Researcher: How does a binder grip a site where acidic side chains, which prefer water, lie among hydrophobic patches and along the exposed edge of a strand? That is the problem posed by this target, a putative Zn-dependent protease with an MMP-like domain from Hyphomicrobiales.

The target sequence is: MVQTDLSGDWATRLAPSIDELQSLALNAYAHMPDDFRALSPQIRIEVADFPDEQVMEDLDLDTPYDILCLFEGWGIGERFHLRAQEGPELLTLYRRAILDYWSEHTETLGEIISHILLHEIGQSLGLSELEMERFGSEH

The starting design, an 85-residue minibinder, is: SNFGPAFFFSLDPKTGAIQMYIALNYNGSDNFERREPKMEKIFSLLSPEDRKEAREALKKVVKDPEALKKLLKLLEKAAEAAAKQ

The two are predicted to dock like this:
Amino acid sequence: MVQTDLSGDWATRLAPSIDELQSLALNAYAHMPDDFRALSPQIRIEVADFPDEQVMEDLDLDTPYDILCLFEGWGIGERFHLRAQEGPELLTLYRRAILDYWSEHTETLGEIISHILLHEIGQSLGLSELEMERFGSEH
Amino acid sequence: SNFGPAFFFSLDPKTGAIQMYIALNYNGSDNFERREPKMEKIFSLLSPEDRKEAREALKKVVKDPEALKKLLKLLEKAAEAAAKQ
């Protein structure tokens, strides 16, 4: 191949893949404060391009870009306990909506992922905005 | 960050299970309010007084953790009622 370098870092880059976003999310979670992570010991973090059809239907979404993330809690009819001490909880990040959000804003991808995780997990635990701010500032 | 959290719930009529979802809406969308008919199906399993409390808690759930706790307790009652049918 005789083609020369296209002169920019961006000319040779691909958008982050599902696997790369999952690695970023797992790393961001691992770097959260120990006491925050202790509140969500069973959390499972997945990445998909878009919500599946069941989620679209259940949440009455207009487009697959409508949500950045979905936390799925527990089934009450399955002898459910109200907090994270019972079984796995699932948090799904939606890659295409996140990349679209990233393109419109000045935050880095890592900051976006960390903010999503903090707020989604914090909301699922019933934390106040002040409590979430405190955990976010602890590095 | 400019995220708009929204709480969603669904009921499986065969098992009485209620699933909780928390979505972060793109650009703070208020699409949550379009789902009022689905929430009313769940609330219809409650007494009129509990139904009124559930609606009030739902309106506050994003900003008030105590409202979330109250809503979850009321949904547990609805799930118990659904399981007995």

Modeller: The binder pairs its second strand with that edge through backbone hydrogen bonds, while its first strand and its helices touch the surrounding surface. Every structure and outcome here is computed, with a prediction rather than an assay deciding each verdict.

Researcher: Binder I22 pairs with the backbone of target F71 and rests against target F71, E120, Q123 and S124. Is I22V bad news for binding?

Modeller: It is predicted to be neither good nor bad. The shorter valine loses target Q123 but keeps the other contacts, which apparently suffice. I22 stays.

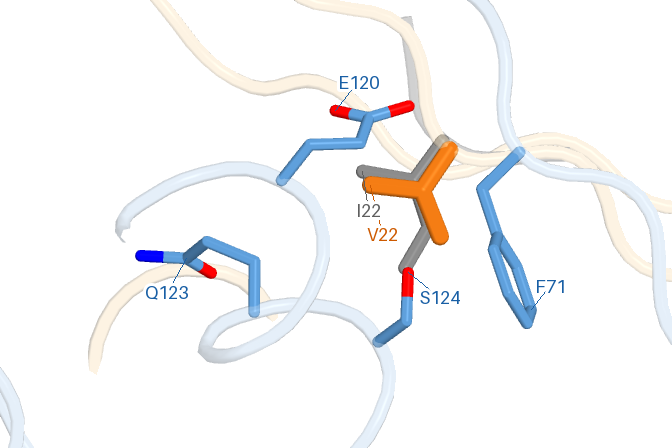
I22V beside target F71, E120, Q123 and S124, with the old side chain gray, the new one orange and target residues blue. Throughout, dashed lines are the polar contacts of just the one model drawn; the text follows the consensus of the predictions, so the two can differ.

Researcher: Binder Y26 lies against target D66, A97, D100 and Y101, with hydrogen bonds to D66, D100, Y101 and E104. Binder A79 grazes target I76. With Y26W and A79L, should we expect improvement?

Modeller: No, expect a large decline. The variant cannot be placed on the target with confidence. Tryptophan may not fit tyrosine's polar surroundings, but either change could be responsible.

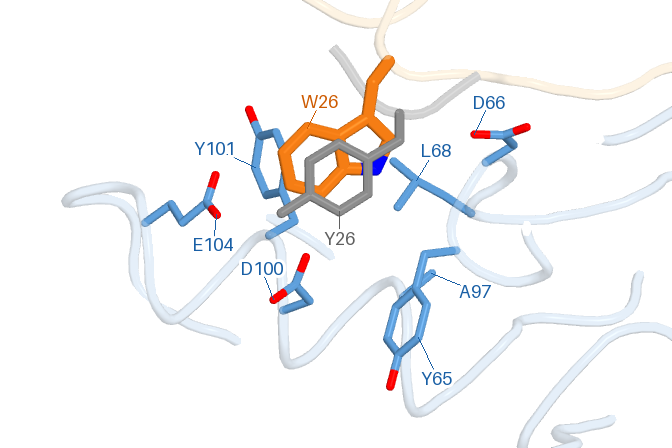
Y26W with target D66, A97, D100, Y101 and E104.

Researcher: L72, in the binder's third helix, touches target L82. Does L72E strengthen, weaken or preserve binding?

Modeller: It weakens it greatly, by this prediction, and no reliable bound arrangement emerges. A carboxylate probably suits neither a hydrophobic contact nor an acidic target, and it might also disturb the binder's fold.

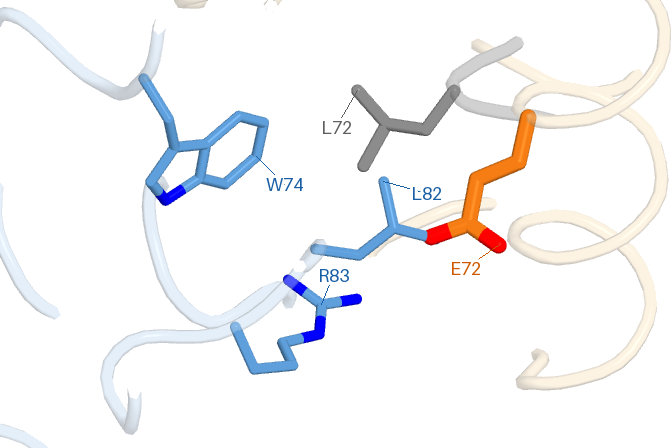
L72E, laid onto the earlier design's pose, with target W74, L82 and R83.

Researcher: K38, in the binder's first helix, hydrogen-bonds to the backbone of target E57 and D58. What does K38Y, together with I22L beside target F71, do to the strength of the complex?

Modeller: It weakens the modelled complex. Leucine keeps isoleucine's partners, while tyrosine only brushes target E57 and D58. The lost hydrogen bonds may matter, though leucine's shape could too.

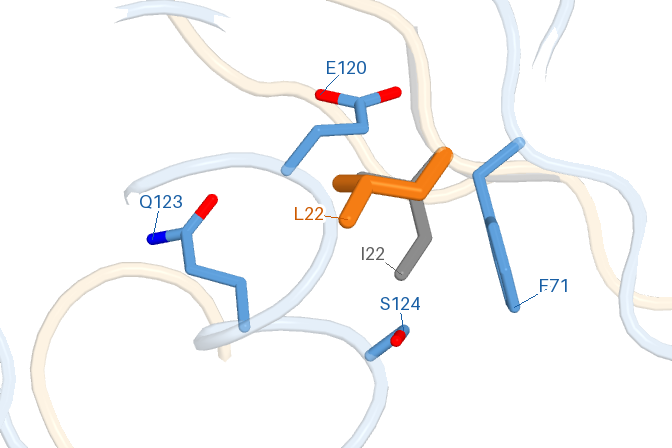
I22L with target F71, E120, Q123 and S124.

Researcher: At that same spot between target F71 and the helix bearing E120, does I22M alone give the target a stronger partner than the best design so far?

Modeller: No, a weaker one is predicted. Methionine touches the same residues, so the contacts don't explain it. Perhaps this position prefers beta-branched side chains such as isoleucine and valine, which favor strands.

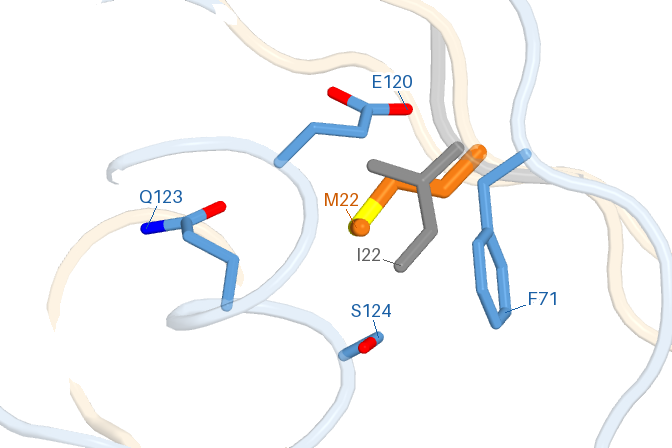
I22M with target F71, E120, Q123 and S124.

Researcher: Next along the strand, binder A23 only just reaches target L59, I67, C69, L70 and E120. Does A23V give better affinity?

Modeller: No, the predicted affinity is about equal. Valine settles against target L59 and I67, while binder L24 trades target E120 for L68 and binder P65 loses target S128. Gains and losses may cancel, and the starting design remains the best so far.

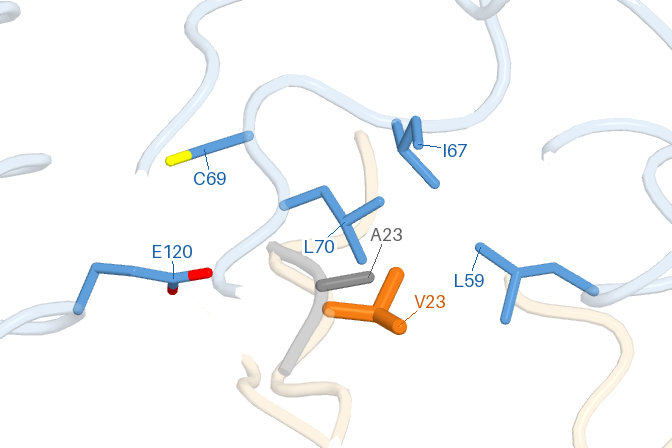
A23V with target L59, I67, C69, L70 and E120.

Researcher: Binder N2, in a loop, grazes target Y101, and binder L58, in the second helix, has no lasting target contact. Are N2G and L58Y bad news for binding?

Modeller: No, they are predicted to be very good news, and both are carried forward. The contacts offer little explanation: glycine still only grazes target Y101, and tyrosine finds no steady partner on the target. Backbone freedom or altered packing within the binder might help, but this step cannot separate the changes.

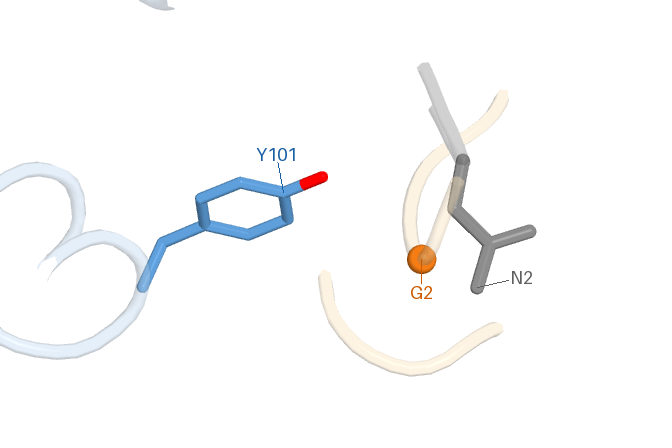
N2G beside target Y101.

Researcher: Binder N25, on the second strand, makes only glancing contact with target D66 and I67. Should we expect N25L to improve the binder?

Modeller: Yes, improvement is expected, and N25L joins the best design so far. Leucine nestles against target L61 and I67, plausibly covering a hydrophobic patch that a polar amide serves poorly. Elsewhere, binder G2 gains a backbone hydrogen bond to target Y101.

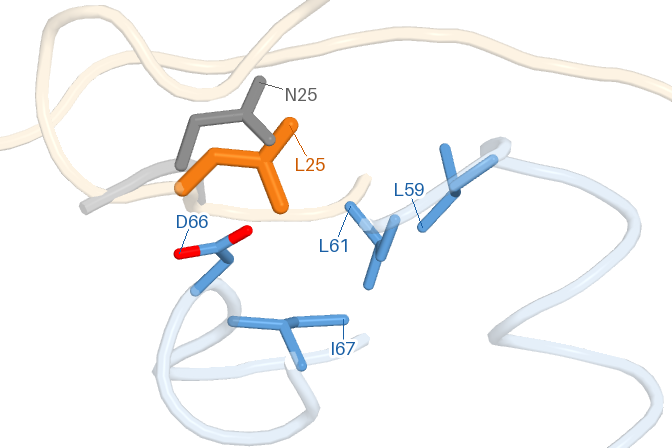
N25L with target L59, L61, D66 and I67.

Researcher: On the same strand, binder Y21 leans on target L70 and E72. What is your estimate for Y21Q: stronger, weaker or preserved binding?

Modeller: Preserved, as computed. Glutamine hydrogen-bonds to target E72, which may compensate for the ring's lost packing. The change is not adopted at this step.

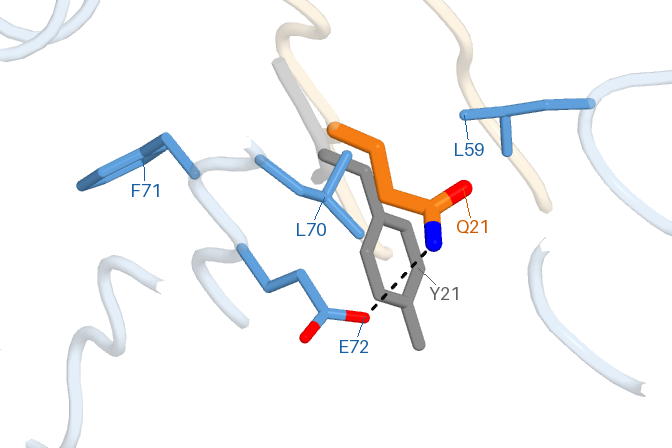
Y21Q with target L59, L70, F71 and E72.

Researcher: Binder A23 now sits against target L59 and I67, while binder L68, in the third helix, skims target Q123 and G126. What do A23S and L68M do to the complex?

Modeller: They weaken it greatly in the prediction. Serine keeps target I67 but loses L59, methionine has no stable target contact, and binder L25 loses target L61. A hydroxyl may be unwelcome in that hydrophobic patch, although L68M could share the blame.

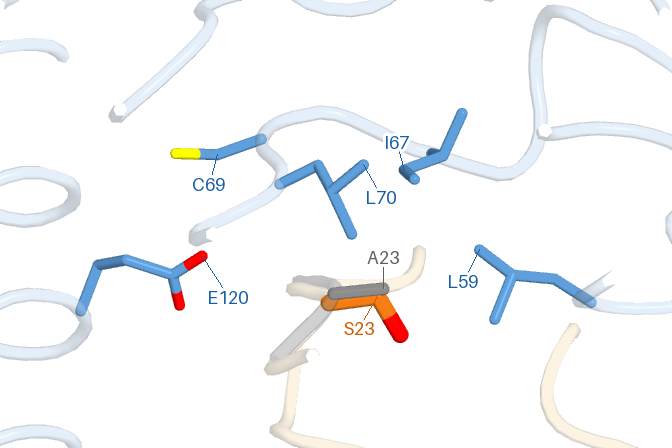
A23S with target L59, I67, C69, L70 and E120.

Researcher: Binder P5, on the first strand, touches target Q123, and binder L25 covers target L61 and I67. Do P5L and L25N make a stronger partner?

Modeller: No, a far weaker one is predicted. Binder L5 still meets target Q123, but N25 hardly reaches target D66 and I67. Undoing the helpful N25L probably explains some of the loss, while the share due to P5L is unknown.

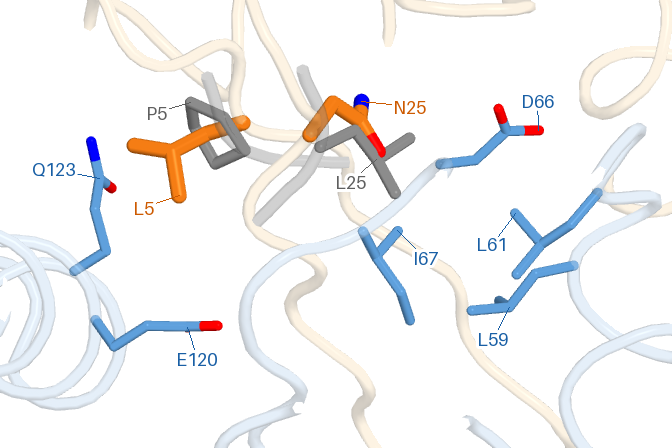
L25N and P5L with target L61, D66, I67 and Q123.

Researcher: Binder F8, also on the first strand, contacts target D58, L59 and L70, and binder K38 hydrogen-bonds to the backbone of target E57. Do F8A and K38Q give better affinity?

Modeller: No, poorer computed affinity. Alanine scarcely reaches target D58 and L59, and glutamine only grazes D58. Losing either the ring's surface or a positive charge near this acidic stretch could account for it.

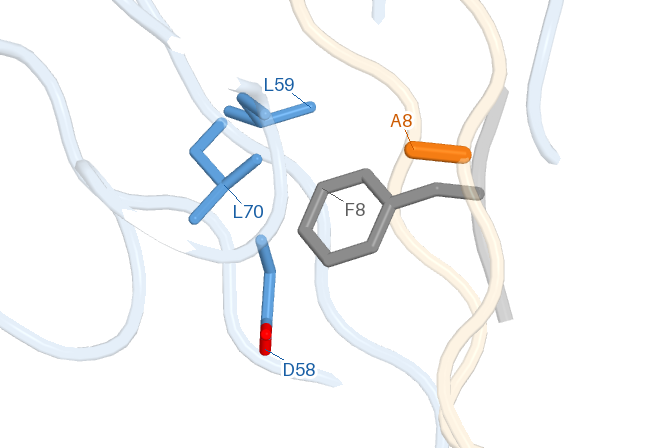
F8A with target D58, L59 and L70.

Researcher: On the second strand, binder Q19 hydrogen-bonds to the backbone of target G73, and binder Y21 still leans on target L70 and E72. Are Q19K and Y21Q together bad news?

Modeller: No, the prediction is good news, and both are kept. Lysine forms a salt bridge with target E72, while glutamine hydrogen-bonds to that same glutamate and touches target L70. Since Y21Q alone is neutral, the new charge pair is the likely source of the gain, possibly with glutamine's help.

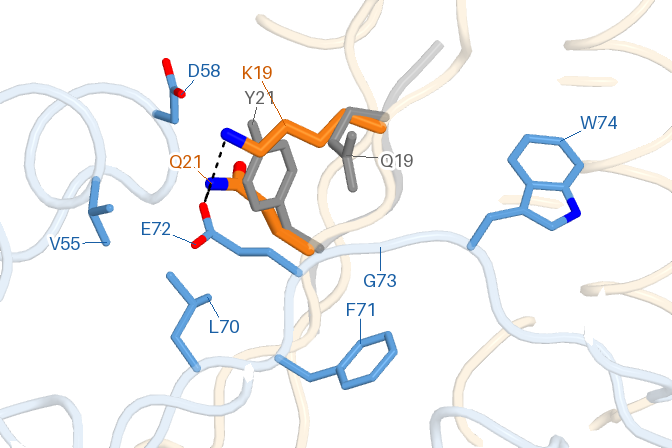
Y21Q and Q19K with target L70, E72 and G73.

Researcher: Between them, binder M20 pairs with target G73 through the backbone. If we introduce M20F, should we expect improvement?

Modeller: No, expect a steep decline. The pairing survives and the ring meets target F71, but binder G2, F3 and F8 lose contacts with target Y101, H119 and D58, respectively. A rigid ring may shift the binder where flexible methionine can adapt.

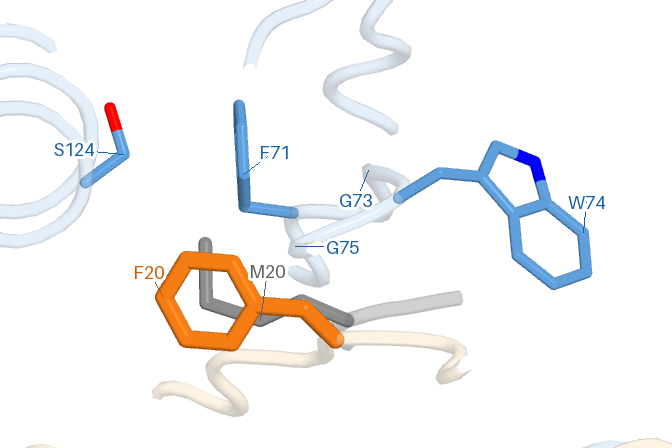
M20F with target F71, G73, W74, G75 and S124.

Researcher: Binder N31, in a loop, hydrogen-bonds to target D62 and the backbone of target D60. Does N31K strengthen, weaken or preserve binding?

Modeller: It weakens it, by this prediction. Lysine finds no steady contact despite the nearby acids. The short amide apparently offers a hydrogen-bond geometry that positive charge alone cannot replace.

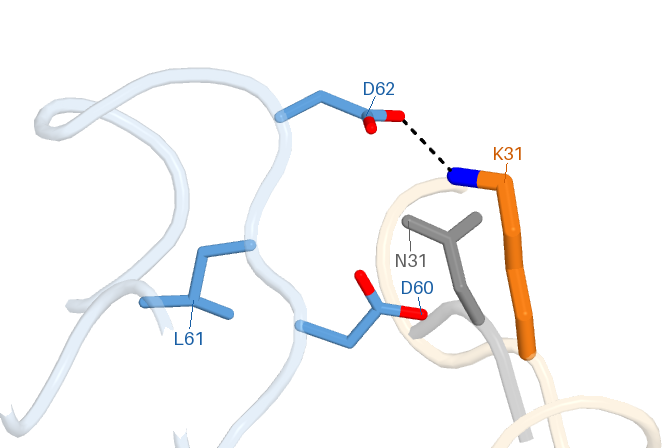
N31K with target D60, L61 and D62.

Researcher: Binder Q21 touches target L70 and hydrogen-bonds to E72, and binder A23 sits against target L59 and I67. What do Q21F and A23Y do to the strength of the complex?

Modeller: They weaken the modelled complex greatly. Both rings reach target L59 and L70, but the hydrogen bond to E72 goes and binder L25 loses target L61. Since tyrosine is tolerated at binder position 21, crowding at 23 seems the likelier cause, though it is not isolated.

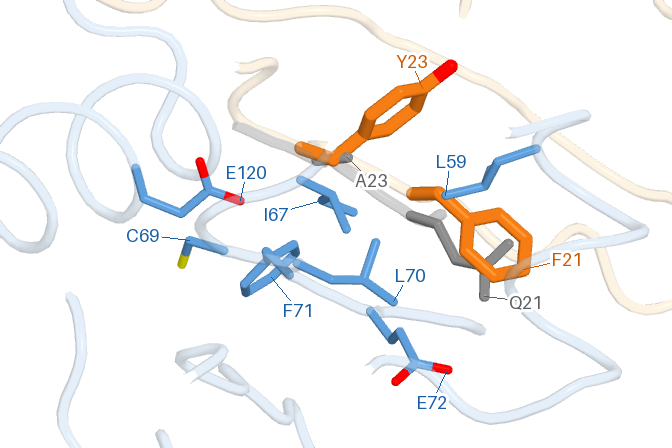
A23Y and Q21F with target L59, I67, L70 and E72.

Researcher: Back at binder M20, paired with target G73, does M20Y give better affinity than the best design so far?

Modeller: No, much poorer predicted affinity. Tyrosine keeps the pairing and presses against target F71 and G73, yet binder F3, F8 and A23 lose target H119, D58 and L59, respectively. As with phenylalanine, accommodating a ring here seems to cost contacts elsewhere.

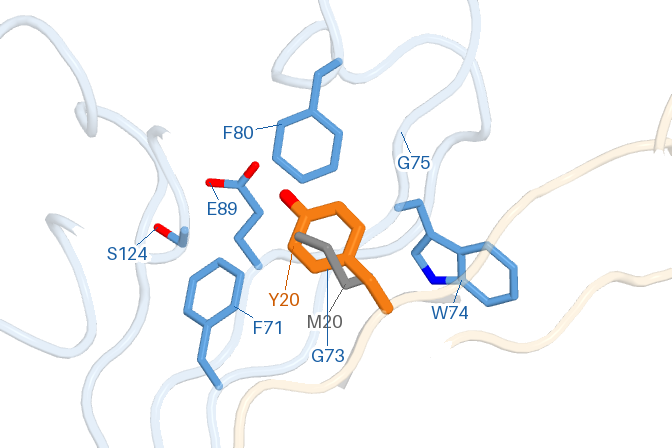
M20Y with target F71, G73, W74 and S124.

Researcher: Which design is best overall?

Modeller: The one carrying N2G, Q19K, Y21Q, N25L and L58Y. It is predicted to bind far better than the start, with a confidently modelled interface.

Its sequence is: SGFGPAFFFSLDPKTGAIKMQIALLYNGSDNFERREPKMEKIFSLLSPEDRKEAREAYKKVVKDPEALKKLLKLLEKAAEAAAKQ

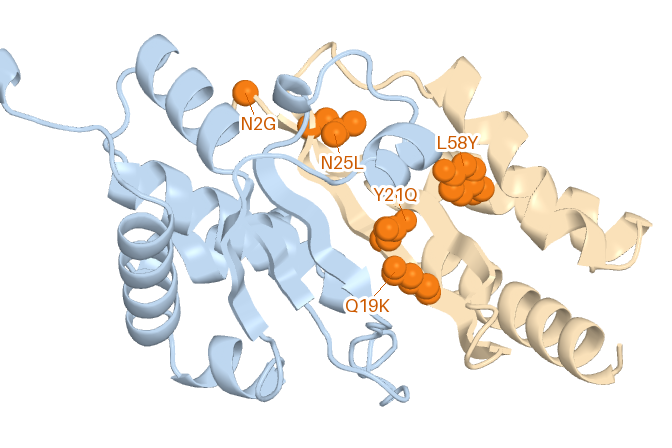
The whole final complex, with the target pale blue, the binder pale orange and side chains that differ from the start as orange spheres.

Researcher: What does this target want from a binder?

Modeller: The predictions favor a strand whose positions 20, 22, 24 and 26 pair with the target backbone from G73 to D66. Along that binder strand they favor methionine over a ring at 20, isoleucine or valine at 22, a small nonpolar residue at 23, and leucine at 25 to cover target L61 and I67. Near the acids, they favor well-placed polar groups: binder K19 with Q21 at target E72, and binder N31 at target D60 and D62.

Binder G2 and Y58 are favored as a pair, for unclear reasons. Binder F3 and L24 supply hydrophobic contacts but are never varied, and the case for keeping F8, Y26 and K38 rests on combined changes.

The predictions disfavor aromatic rings at binder position 20, methionine at 22, lysine at 31 and glutamate at 72, and less certainly a polar or bulky residue at 23. An added hydrophobic contact or positive charge appears to help only where its shape and reach suit the rest of the interface.